Fitting a minibinder to a diguanylate cyclase

An oily patch surrounded by charges poses a chemical problem: a binder has to cover the nonpolar surface without stranding the polar groups beside it. That was the task at this site on a diguanylate cyclase from Chitinivibrio alkaliphilus. Nothing was measured in a lab; every structure and outcome here was computed.

The target sequence: MIELQCSLIEAQKLLQHQATHDPLTGILNRRAIMEALSKEWARFTRTKNNFTLGFVDIDHFKKINDLFGHSIGDDTLKEICESFTSSLREYDVFGRYGGEEFLIISPQTTLPDHLSIYERKREEIAKKSIHKENRTHPLSVSIGVASSHEASSLDELVSLADTRLYAAKESGRNAVVYT

The starting 66-residue minibinder: NEEIIKRLQLIQYNLFVAIFKVQDMYESAIKHGEDPGVTKAEVELFVKNTKQTVDDIAVVIKKLRQ

Folding the sequences together gives this model.
């Protein structure tokens, strides 16, 4: 009886994990990160405690895949996610929004005071290279950052971060834009 | 010969930077209605030849590690 209950609990935990996490990278999937974002927005609305949203995109990801195949692209995704995960603060939330796009939710942060959180992550990734099949290639990300107090709705917050991500790419990539 | 391998890896790194830089400069010029100064075919040939060089270097590195 107890062994069956433990097995059912473990199976339920595995199924829930599969429903909320990206199988390639192990981080939260799109649905889970958007749910976390909705919860953080609700908390902001109630408490007025600011948070920031970082919208991240891997520089040249399509070109890497086109030149060397999807296996190296998958390794690039894993390396980016490992780098971000290793330096997350206690309540930070990190998830995969799209194929090469990620979201970071950073509670209790304001801009520009906490810009260094995003610049440090960008810089750490920029110092890395991917080594696979005796090939070495550069690695970098672009980031758009928006604070919750800058927006009147969750949709506006996401749109603002996305617009700033676009500006980061237009500025030459490997950049953080927060204004 | 780890020193030689490191030098070859740096060359590969710089070749990738060149590919990305050339592609970005071309795409930006087209997007903004500017003259890129080269044709799309010339860019594609540069990328193809540069990628071949990266792959040739990978073969050399593989042999040095055997």

The binder laid two helices across the target's helical K63, L67 and F68 and its strand and loop residues from N134 to P138. Each candidate carried one or more swaps and was compared with the incumbent, the best design so far. Swaps always name binder residues.

The first candidate paired K31L with I61Y. K31, on the first helix, hydrogen-bonded to target Y166 and formed a salt bridge with E170, while I61, on the second, rested against N134. The pair was predicted to perform worse than the incumbent. No reliable pose emerged. Leucine cannot make a salt bridge, but the bulky tyrosine may also have contributed.

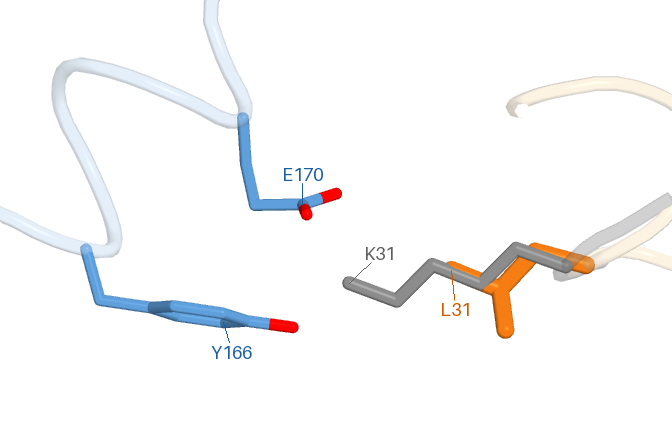
K31L near target Y166 and E170, with the old side chain gray, the new one orange and target residues blue. Throughout, dashed lines are the polar contacts of just the one model drawn; the text goes by what most predictions agree on, which may be fewer bonds.

Next came F16M, K31Y and R65L. F16 sat mid-interface against target F68, T136, H137 and P138, K31 paired with E170, and R65 hydrogen-bonded to N134. Predicted engagement fell, and the binder's placement became uncertain. With three contact points altered, no single swap could be blamed.

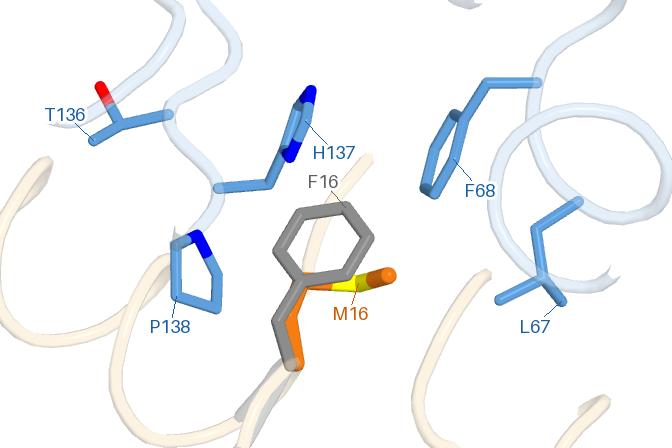
F16M beside target F68, T136, H137 and P138.

F20Y added a hydroxyl to a first-helix ring that lay against target H60, K63 and P138. This candidate was expected to lose affinity. It had no dependable pose, though the extra oxygen may have lacked room or a hydrogen-bonding partner.

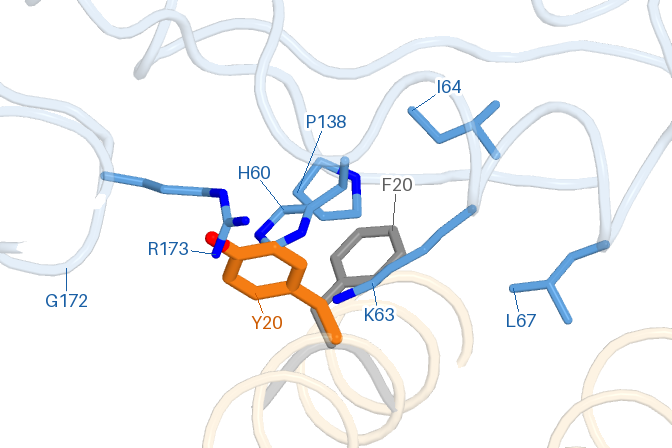
F20Y among target H60, K63, I64 and P138.

K31Y was then tried alone, replacing the lysine that reached target Y166 and E170. Following this swap, the target was predicted to be bound less well. The pose was again unresolved, but the result suggested that glutamate E170 preferred a positive partner.

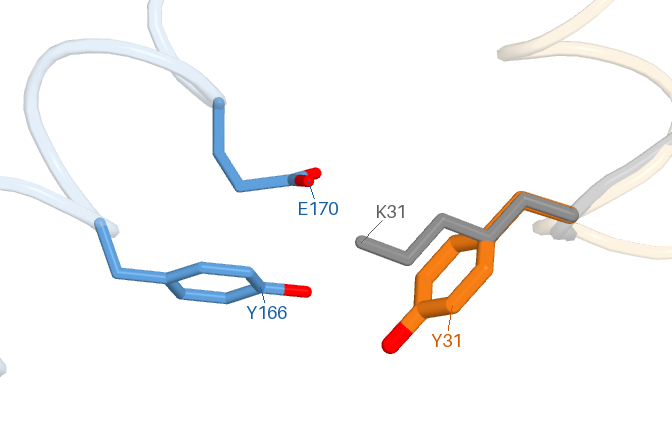
K31Y near target Y166 and E170.

Y13K, Q23M and K31R arrived together on the first helix. Y13 had leaned on target S129 and P138, Q23 on K63, and K31 had reached Y166 and E170. This candidate was predicted to perform far better and became the incumbent. K13 hydrogen-bonded to S129 while still touching P138, M23 lay along K63, and R31 kept the E170 salt bridge without the Y166 bond. Binder V47 picked up target L67, as I19 and V54 loosened their contacts. Lysine's carbon stem and polar tip plausibly suited a proline beside a serine, but the credit belonged to the trio.

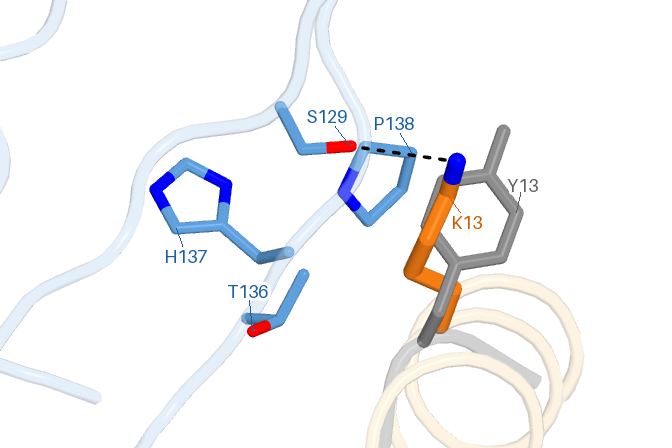
Y13K beside target S129, T136, H137 and P138.

F16N put a small amide in place of the ring that touched target F68 and T136 through P138. Predicted engagement dropped sharply, leaving no trustworthy pose. Asparagine was probably too small and polar to cover that surface.

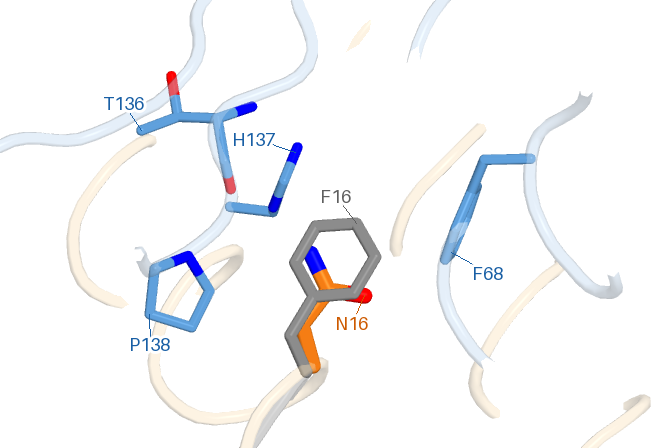
F16N facing target F68, T136, H137 and P138.

Another candidate combined F16L, at that same central spot, with V54S and I61A on the second helix. V54 grazed target R135 and I61 lay against N134. A large loss of affinity was expected, and no clear placement was found. Shrinking three nonpolar side chains may have removed too much packing, so leucine itself went unjudged.

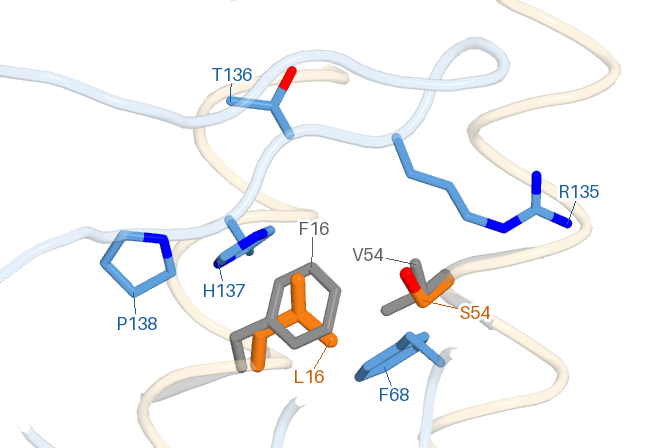
F16L and V54S near target F68, R135 and P138.

I19A and F20L trimmed first-helix neighbors: I19 only brushed target L67, while F20 met H60, K63 and P138. With both swaps, the target was predicted to be bound less well. A19 made no lasting contact and L20 held only H60, although binder M23 gained L67 and D24 gained H60. Together the smaller residues may have left the patch underfilled.

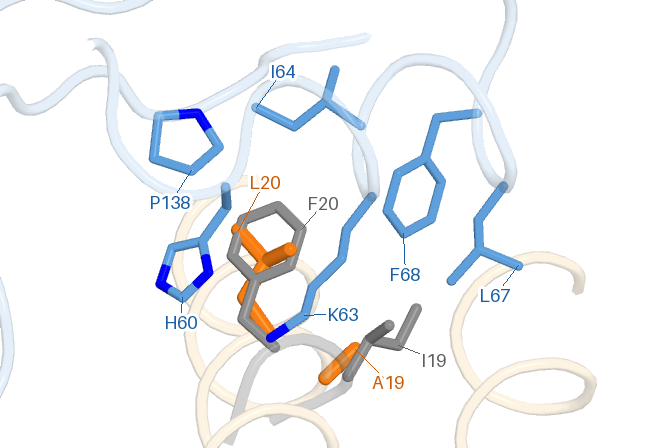
F20L and I19A near target H60, K63, L67 and F68.

Q12H, K51I and K62R touched both helices. Q12 hydrogen-bonded to the target backbone at N134 and T136 and lay against R135, K51 rested on F68, and K62 skimmed N134. The candidate was predicted to perform far worse, with no settled pose. Histidine might have struggled to reproduce glutamine's backbone bonds, though that swap was never isolated.

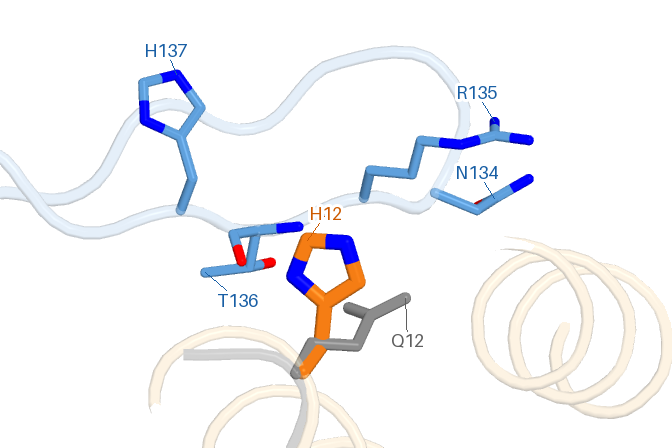
Q12H beside target N134, R135, T136 and H137.

A58L enlarged a second-helix alanine tucked against target N134 and R135. Predicted engagement was greatly reduced. No convincing pose remained, and the likely cause was crowding where a methyl group had already reached the target.

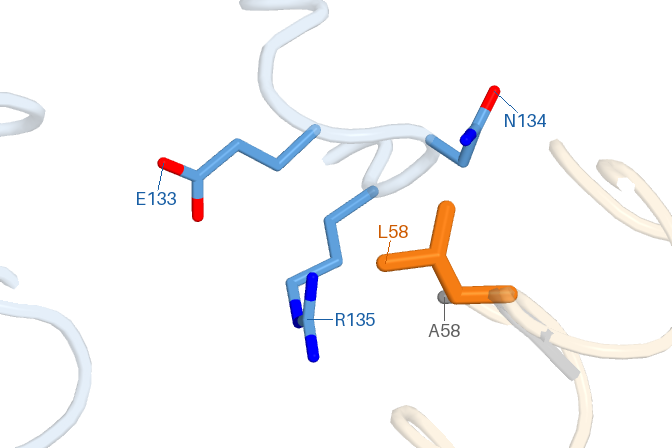
A58L beside target E133, N134 and R135.

F20L returned, now with R65K. The old phenylalanine touched target H60, K63 and P138, and the arginine hydrogen-bonded to N134. This pair was expected to gain affinity and took over as incumbent. L20 packed against H60 and K63, and K65 kept the N134 bond. Binder M23 gained L67 and D24 gained H60, while K51 traded F68 for a bond to the L67 backbone and V47 let go of L67. The contrast with the earlier F20L candidate suggested that keeping I19, adding K65, or both had mattered.

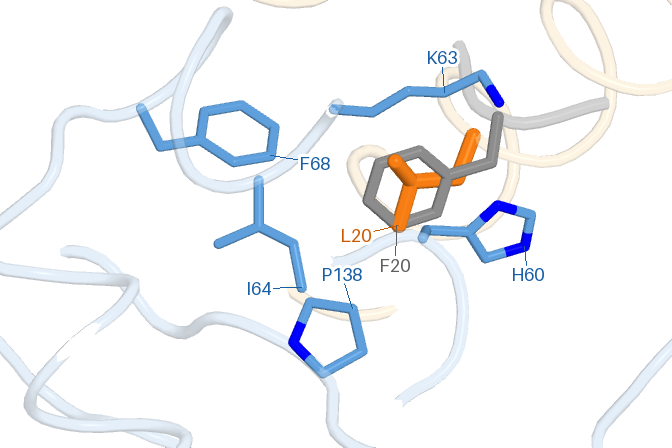
F20L among target H60, K63, I64, F68 and P138.

R31W, V47I and A58E followed. R31 formed the salt bridge to target E170, V47 was at the fringe of L67, and A58 sat against N134 and R135. After these swaps, the target was predicted to be bound far more weakly, in no definite pose. Removing the charge at 31 and enlarging 58 both echoed earlier setbacks, so either could have been responsible.

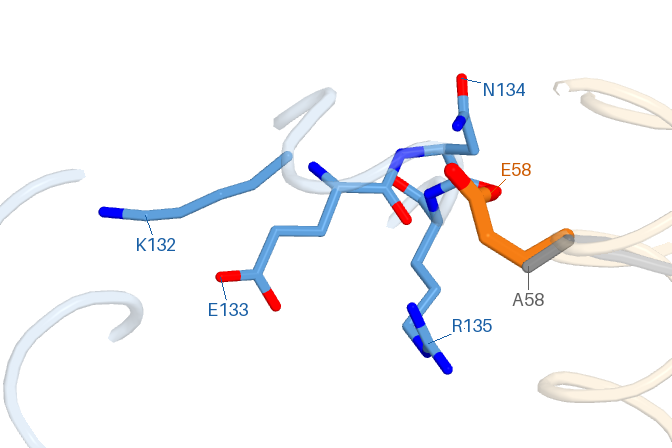
A58E near target K132, E133, N134 and R135.

The next candidate carried K13L, L20K and K62M. K13 touched target P138 and hydrogen-bonded to S129 and the backbone of A126 and K128; L20 met H60 and K63; K62 grazed N134. It was predicted to perform far worse and could not be placed with confidence. Leucine could not supply those hydrogen bonds, and a lysine at 20 may have repelled K63.

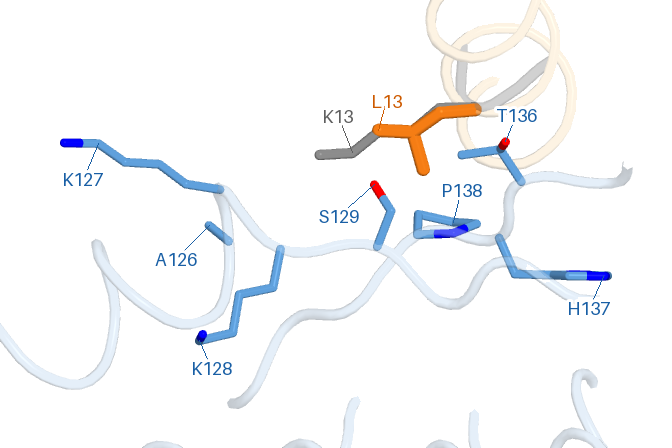
K13L near target A126, K128, S129 and P138.

L20N, K62E and K65R changed the leucine against target H60 and K63, a lysine skimming N134, and the lysine bonded to N134. Predicted engagement declined steeply, with an uncertain pose. Losing nonpolar bulk at 20 was a plausible cause, although the three swaps were not separated.

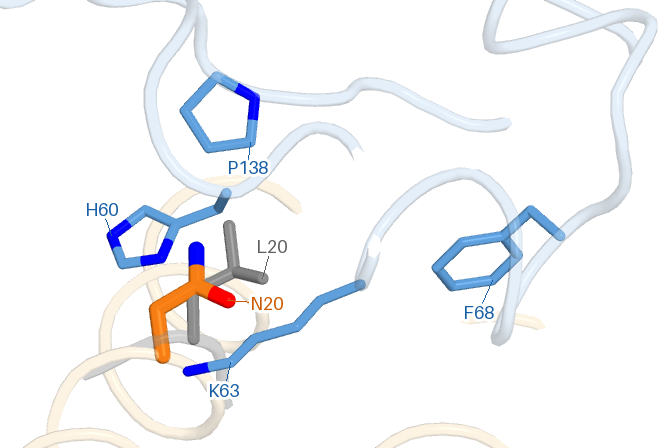
L20N near target H60, K63, F68 and P138.

F16I replaced the central ring against target F68, T136, H137 and P138 with a branched aliphatic side chain. It was expected to gain affinity and became the incumbent. I16 kept all those partners except T136. Binder L20 now reached I64 and K51 packed against L67 and F68, though K51's backbone bond and the contacts of M23 with L67 and A58 with R135 disappeared. A compact nonpolar residue may have let its neighbors settle closer.

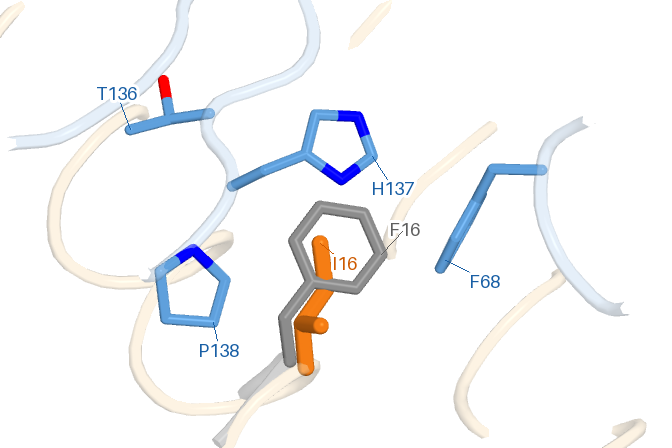
F16I against target F68, T136, H137 and P138.

E34L and K62E altered a loop residue with no lasting target contact and the lysine at the edge of target N134. Following them, the target was predicted to be bound about as well as before, so the incumbent stayed. L34 remained out of contact, while E62 hydrogen-bonded to N134. Both positions were probably too peripheral to matter much.

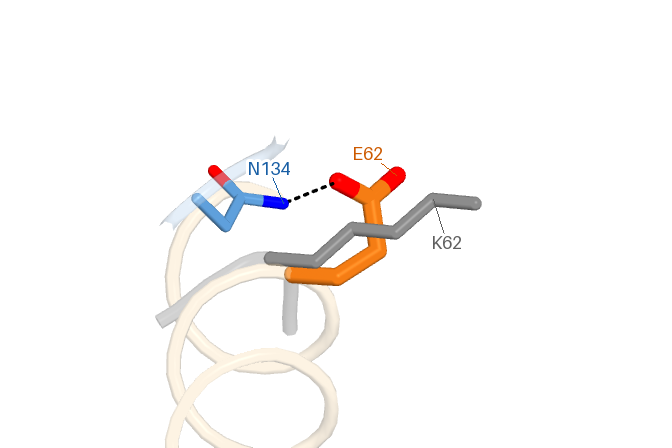
K62E beside target N134.

E27N and D55G removed one acid from each helix, the salt-bridge partners of target K63 and R135 respectively. This candidate was predicted to perform far worse and had no reliable pose. Losing the charge pairs was a likely reason, though glycine could also have destabilized the second helix.

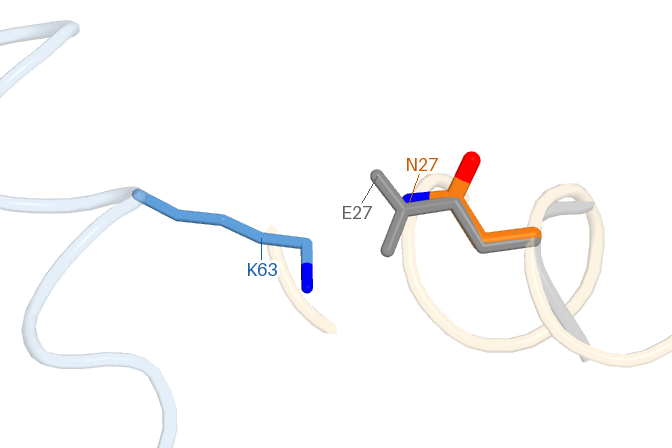
E27N near target K63.

K62E was also tried alone, reversing the charge that grazed target N134. Predicted engagement was comparable, and the incumbent was kept. E62 again bonded to N134, and binder A58 regained R135. An exposed hydrogen bond may add little when water can serve equally well.

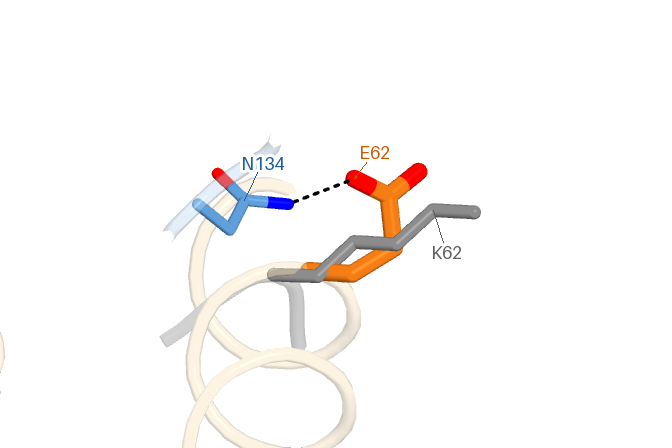
K62E and target N134.

The best design overall carried Y13K, F16I, F20L, Q23M, K31R and R65K. It was predicted to bind far better than the start, with a confidently modelled interface.

Its sequence: NEEIIKRLQLIQKNLIVAILKVMDMYESAIRHGEDPGVTKAEVELFVKNTKQTVDDIAVVIKKLKQ

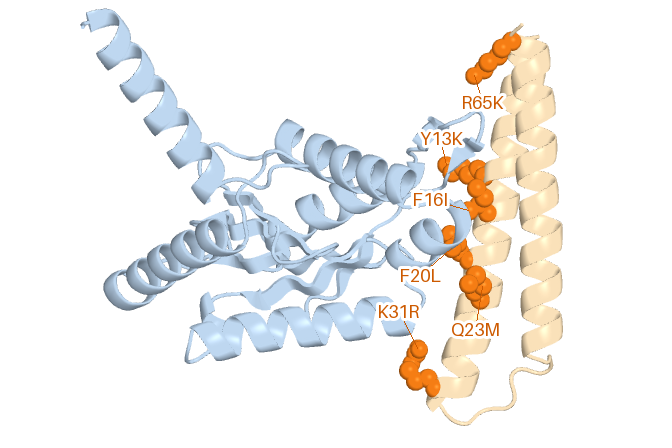
The final complex, with the target pale blue, the binder pale orange and the changed side chains as orange spheres.

For this target, the predictions favored a nonpolar center: isoleucine at binder position 16 against F68, H137 and P138, and leucine at 20 against H60, K63 and I64, with I19 retained and M23 alongside. Around it, the favored design placed Q12 on the target backbone, K13 at S129, K51 across L67 and F68, and K65 at N134. It also matched charges, pairing binder D24 with R173, E27 with K63, D55 with R135 and R31 with E170. Many of these residues were tested only in groups, and some not at all.

The predictions argued against polar side chains at 16 or 20, uncharged ones at 31, anything bulky in place of A58, and removing the acids at 27 and 55 together. Positions 34 and 62 looked more tolerant.